# Designing a minibinder for rat prostatic steroid-binding protein C1

Target, prostatic steroid-binding protein C1 from Rattus norvegicus: SQICELVAHETISFLMKSEEELKKELEMYNAPPAAVEAKLEVKRCVDQMSNGDRLVVAETLVYIFLECGVKQWVETYYPEIDFYYDMN

Starting binder, 75 residues: MPAPFILAFLLSPKPDEKLARASLEWVKENATKKEFEAFVKVVRVLQEVLGLSEEHREKVEKLMEEVAKQPFPKD

The two are predicted to dock like this:
């Protein structure tokens, strides 16, 4: 669904983008300063995570996004994940 | 509420309670109950792996429960 795709996109943005890339992207939205500050604070926390922890987060979130109804999106980008347990 | 800030107000180490609640209500207005429950799971996972304080996590959990108690307007 749209909500789950938006949440997935924001999560991937935290994990994959540099702080500078994220800041530039946020300027394009003309976002309120409080929103920009909040997102950058979260990004700084994410940047302290090890690569192993980031992989665990990515796998866990994909599993949750399957429940959220983004099955086709997950199948496209994470085909190694088994969907048979609850998608029928 | 702009889409790219849905999680930011819930995951910030010092959340503004009004903005966090607004984010949750926006999701609720645009989601089924099942989708909202999945979103709550995402928030819980992220709070744990980001190492947010237990006090912060309890405050956000309380907000999520309060918003979930109200009827979902999509139905």

The site is mostly helical. The binder's opening loop and first helix lie against target Glu10, Tyr29 and the stretch from Ala35 to Val42. Its second helix meets target Ile3, and its third runs along a largely nonpolar surface that includes target Val57, Leu61 and Ile64. All structures and binding effects here are computational predictions, not experimental measurements.

## Trial 1

Q: Binder Val42 touches target Leu61 and Ile64, and binder Val45 touches target Thr60. What does V42I/V45I do in the third helix?

A: Predicted binding is about the same, so the starting design remains the running best. Binder Ile42 meets target Val7 and Ile64, while binder Ile45 meets target Thr60 and Ile64. This surface seems to accept slightly larger nonpolar groups without rewarding them.

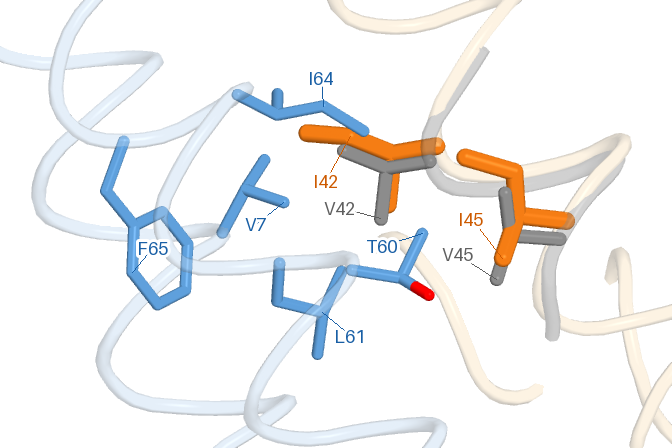
V42I/V45I near target Val7, Thr60, Leu61 and Ile64, with old side chains gray, new ones orange and target residues blue. Dashes in these pictures mark polar contacts in a single prediction; the text goes by what most predictions agree on, which may be fewer bonds.

## Trial 2

Q: Binder Ile6, in the first helix, touches target Leu6 and makes a backbone hydrogen bond to target Glu10. Binder Ser12, in the next loop, hydrogen-bonds to target Glu41. How does I6L/S12R fare?

A: Predicted binding is stronger, and both replacements are kept. Binder Leu6 retains the backbone bond but leaves target Leu6. Binder Arg12 rests against target Ala38 and forms a salt bridge with target Glu41. Its charge or longer reach may help, but either replacement could be responsible.

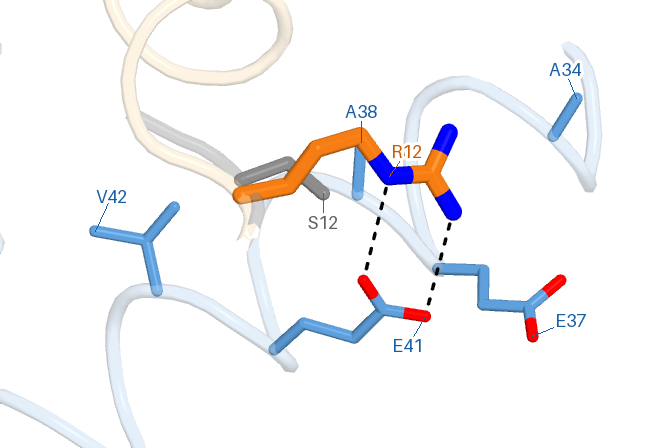
S12R beside target Glu37, Ala38 and Glu41.

## Trial 3

Q: Binder Leu7, in the first helix, contacts target Glu10, Thr11 and Phe14. Binder Asn30, in the second, contacts target Ile3. What follows from L7W/N30V?

A: The pair makes predicted binding far weaker and is dropped. Binder Val30 still meets target Ile3. Binder Trp7 hydrogen-bonds to target Glu10 and Thr11 and reaches Lys39 and Val42, but binder Leu6 and Ala8 lose their backbone bonds to target Glu10. The bulky ring may unseat the first helix, though it is not tested alone.

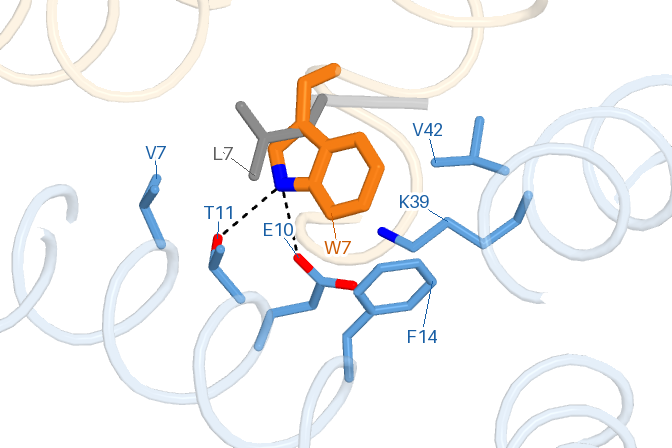
L7W among target Glu10, Thr11, Phe14, Lys39 and Val42.

## Trial 4

Q: Binder Leu11, in the first helix, leans on target Val42, and binder Leu46, in the third, grazes target Thr11 and Val57. What is the effect of L11Y/L46S?

A: Predicted binding is weaker, and the running best stands. Binder Tyr11 still meets target Val42, binder Ser46 skims target Val57, and binder Ala8 loses its backbone bond to target Glu10. Both replacements add polarity, which may suit these valines poorly.

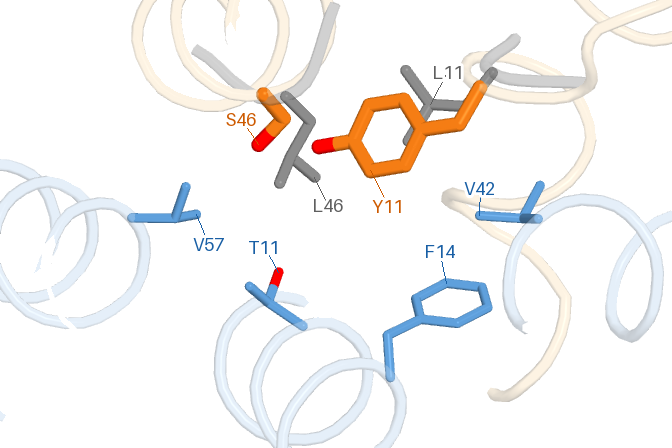
L11Y/L46S with target Thr11, Phe14, Val42 and Val57.

## Trial 5

Q: Binder Met1, at the tip of the opening loop, has no lasting contact with the target. What does M1G do?

A: It gives slightly stronger predicted binding and joins the running best. Gly1 also stays clear of the target, and binder Leu7 loses touch with target Phe14. The contacts do not explain the gain.

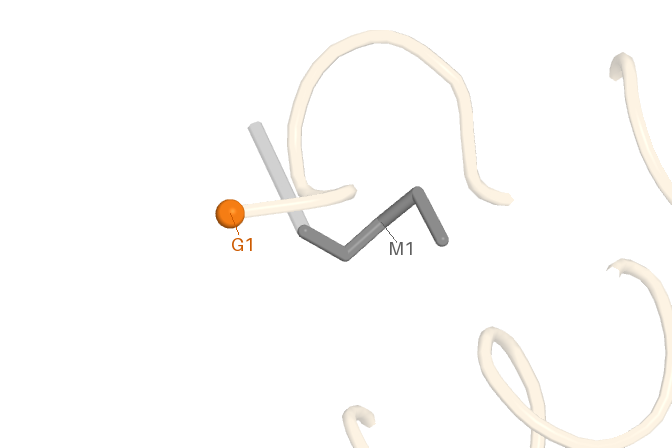
M1G, with no target residue near enough to draw.

## Trial 6

Q: Binder Val49, in the third helix, sits against target Met49, Asp53 and Val57. How does V49L compare?

A: Predicted binding comes out weaker, so valine stays. Binder Leu49 touches only target Val57, and binder Val42 loses target Val7. The longer side chain probably fits poorly and may nudge the helix.

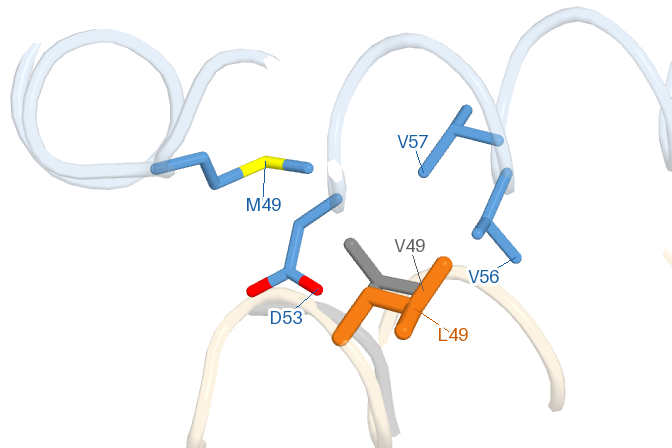
V49L near target Met49, Asp53 and Val57.

## Trial 7

Q: Binder Ala3, in the opening loop, touches target Leu6, and binder Phe9, in the first helix, covers target Ala35 and Ala38. What happens with A3I/F9W?

A: Predicted binding is essentially unchanged, and neither replacement is kept. Binder Ile3 shifts to target Glu25, Leu26 and Tyr29, while binder Trp9 covers the same alanines. Elsewhere, binder Glu35 loses its hydrogen bond to target Ser1. The loop appears able to rearrange for little net effect.

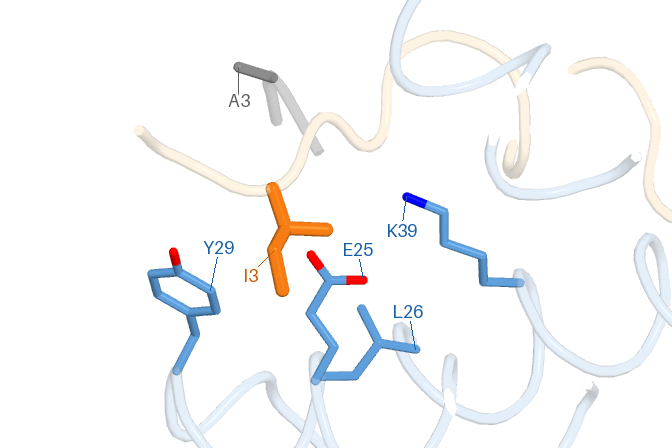
A3I near target Glu25, Leu26 and Tyr29, with the old binder laid onto the new pose.

## Trial 8

Q: Binder Val49 contacts target Met49, Asp53 and Val57, while binder Glu54, in the fourth helix, has no regular target partner. What does V49A/E54K bring?

A: Predicted binding is stronger, making this the running best. Binder Ala49 only brushes target Met49 and Val57, and binder Lys54 remains off the interface. Binder Phe9 gains target Ala34, and binder Ala38 gains target Cys68. Given the leucine result, a small residue at binder position 49 may let the helices settle better, though the charge reversal could also contribute.

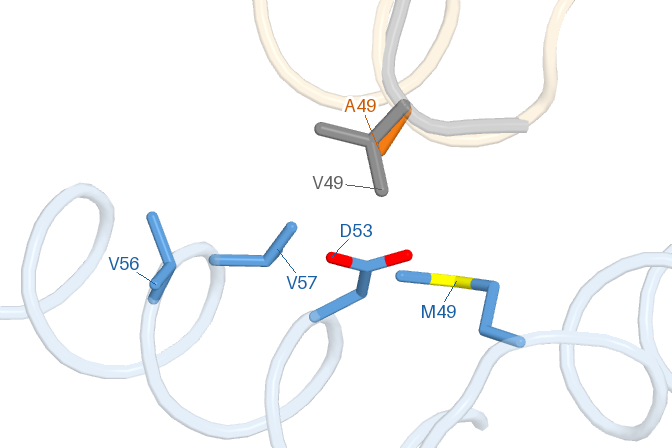
V49A near target Met49, Asp53 and Val57.

## Trial 9

Q: Binder Ala8, in the first helix, touches target Ala38 and Lys39 and bonds through its backbone to target Glu10. Binder Glu35, in the third, hydrogen-bonds to target Ser1 and touches Cys4 and Cys68. How does A8N/E35L fare?

A: Predicted binding is far weaker, and the pair is discarded. Binder Asn8 keeps the backbone bond but leaves target Ala38, and binder Phe9 loses target Ala34, Ala35 and Ala38. Binder Leu35 meets target Ile3, Cys4 and Cys68 without the Ser1 bond. Crowding by asparagine, the lost hydrogen bond, or both may be responsible.

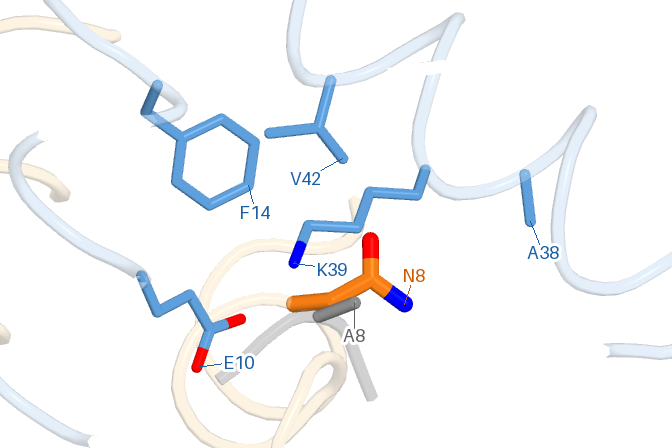
A8N among target Glu10, Ala38 and Lys39.

## Trial 10

Q: Binder Trp26, in the second helix, rests on target Ile3, and binder Phe39, in the third, on target Val7. What comes of W26A/F39W?

A: The result is weaker predicted binding, so the running best holds. Binder Ala26 no longer reaches the target, and binder Trp39 simply keeps target Val7. Lost nonpolar cover over target Ile3 is a plausible cause, though the larger ring at binder position 39 may also matter.

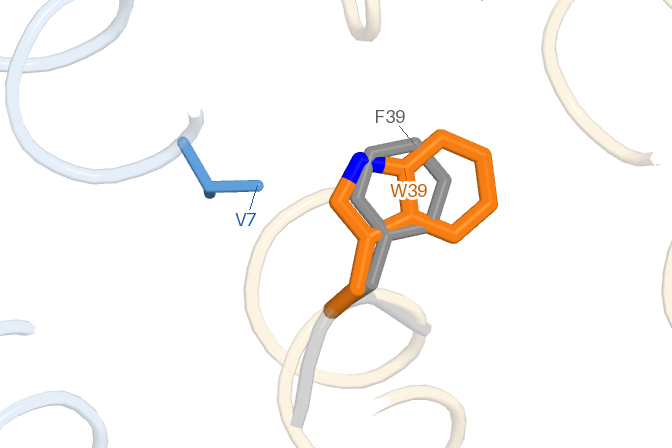
F39W beside target Val7.

## Trial 11

Q: Binder Gln70 lies in the closing loop, without persistent target contact. What does Q70K do?

A: Predicted binding stays about level, and glutamine is retained. Lys70 finds no target partner either, which probably explains the indifference. Binder Leu7 gains target Val7, while binder Asn30 loses target Ile3.

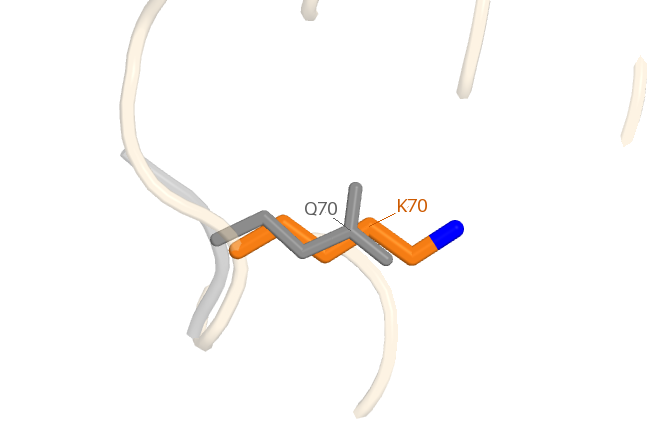
Q70K, with no target residue close enough to show.

## Trial 12

Q: Binder Pro15, in the loop after the first helix, does not consistently touch the target. What is the effect of P15L?

A: There is little change in predicted binding, so proline stays. Binder Leu15 remains off the interface. Binder Arg12 gains a salt bridge with target Glu37, among other shifts, suggesting that extra charge pairing here need not pay.

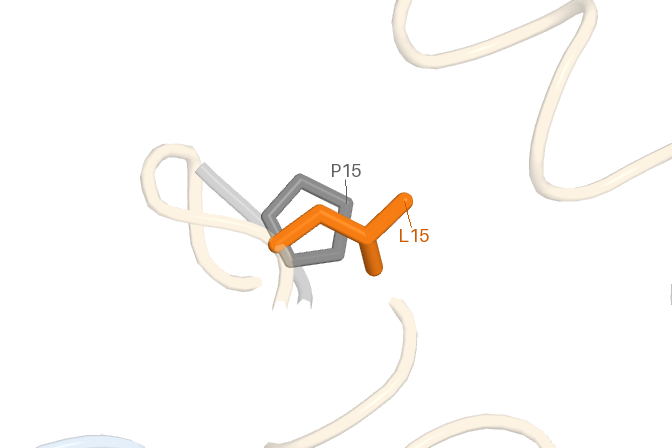
P15L, with no target residue within drawing range.

## Trial 13

Q: In the opening loop, binder Ala3 touches target Leu6, while binder Pro4 touches target Tyr29 and makes a backbone bond to target Lys39. How does A3K/P4S compare?

A: Predicted binding is much the same, and the pair is not carried forward. Binder Lys3 meets target Tyr29. Binder Ser4 keeps the backbone bond, touches target Leu6 and hydrogen-bonds to target Glu10. Again the loop seems to trade one arrangement for a comparable one.

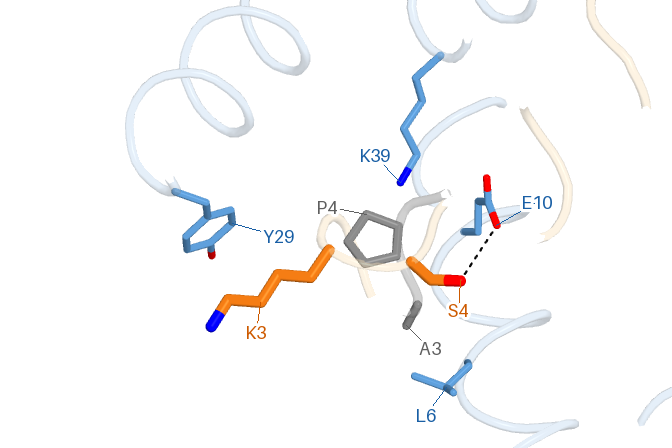
A3K/P4S with target Leu6, Glu10, Tyr29 and Lys39.

## Trial 14

Q: Binder Val45, in the third helix, lies against target Thr60 and Leu61. What happens with V45T?

A: This replacement leaves predicted binding weaker and is dropped. Binder Thr45 touches the same residues with a similar shape, but has a hydroxyl in place of a methyl. The likely cost is burying that polar group without a partner, perhaps along with a less stable helix.

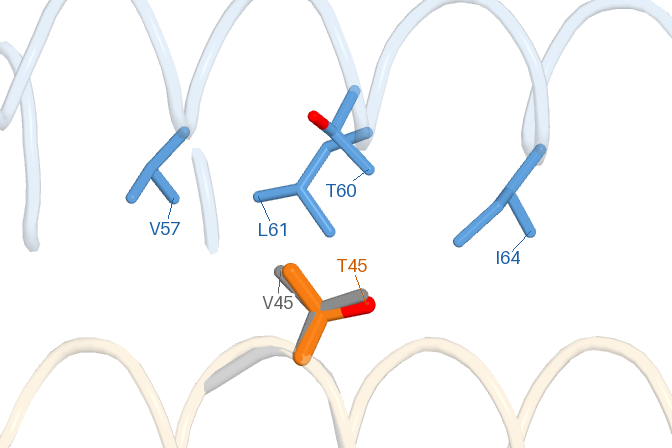
V45T near target Val57, Thr60, Leu61 and Ile64.

## Trial 15

Q: Binder Arg12 touches target Ala38 and pairs with target Glu41. Binder Leu19, in the second helix, has no settled target contact. What follows from R12E/L19R?

A: Predicted binding hardly moves, and the running best is retained. Binder Glu12 still touches target Ala38 but sits near the like-charged target Glu41, while binder Arg19 grazes target Ala34 and Ala38. The salt bridge appears dispensable, unless the new arginine compensates.

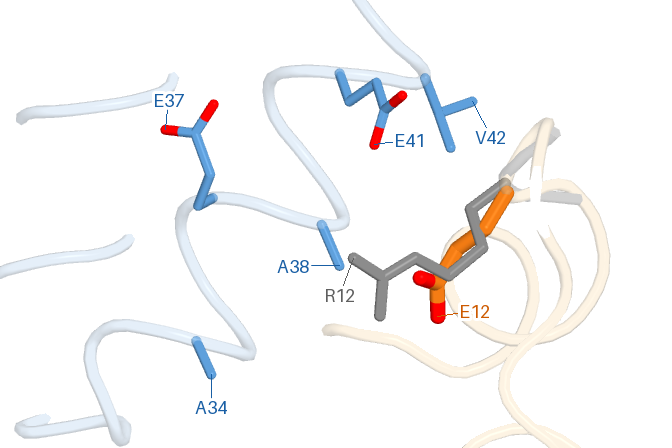
R12E beside target Glu37, Ala38 and Glu41.

## Trial 16

Q: In the third helix, binder Lys34 lightly contacts target Glu67, and binder Leu50 sits on target Cys45 and Val46. How does K34Y/L50F fare?

A: Predicted binding is weaker, and neither replacement is kept. Binder Tyr34 hydrogen-bonds to target Glu67, and binder Phe50 adds target Phe14, Val42 and Met49. However, binder Phe9, Leu11 and Asn30 lose target Ala34, Val42 and Ile3, respectively. The new rings may win their contacts by displacing more useful ones.

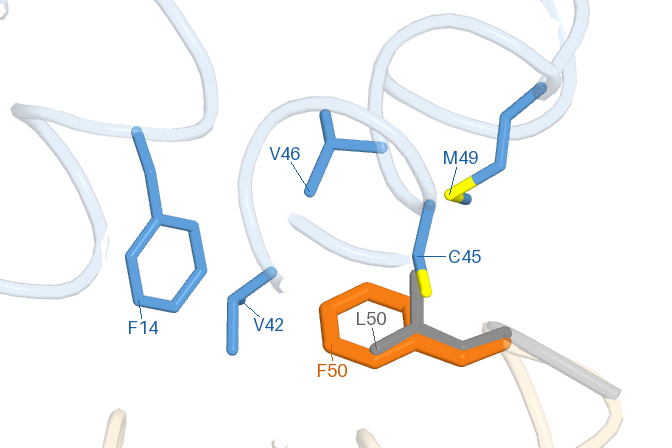
L50F among target Phe14, Val42, Cys45, Val46 and Met49.

## The overall best and what the target favors

The overall best comes from trial 8 and carries M1G/I6L/S12R/V49A/E54K. Its predicted binding is far stronger than the starting design's, with moderate confidence in the modelled interface.

Final binder: GPAPFLLAFLLRPKPDEKLARASLEWVKENATKKEFEAFVKVVRVLQEALGLSKEHREKVEKLMEEVAKQPFPKD

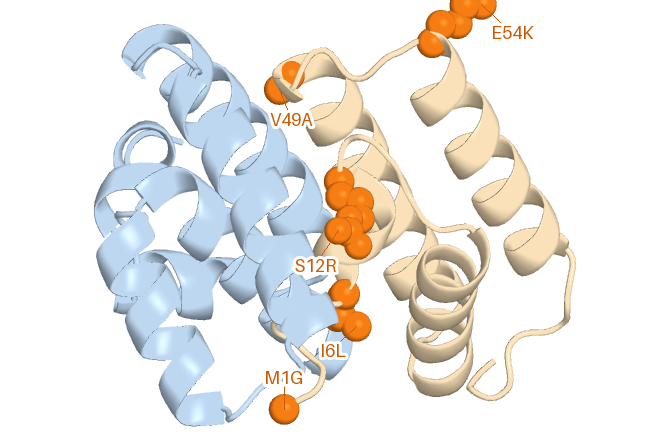
The final complex, with the target pale blue, the binder pale orange and side chains that differ from the start as orange spheres.

The predictions favor a first helix whose backbone at binder positions 6 to 8 bonds to target Glu10, with leucine at 7 and 11 and a small alanine at 8. Aromatic rings at binder positions 5 and 9 cover the patch around target Ala35, and binder Trp26 covers target Ile3. Along the binder's third helix, they favor a hydrogen-bonding Glu35, branched nonpolar residues at 42 and 45, a small residue at 49 and leucine at 50. The evidence is most direct at 45 and 49, since the other preferences rest on paired replacements or on contacts alone. Binder positions 3, 4, 12, 15 and 70 appear tolerant.

The predictions argue against polar groups on the nonpolar face, against extra bulk at binder position 49 and probably at 7, 8 and 50, and against new contacts that come at the cost of the first helix's fit.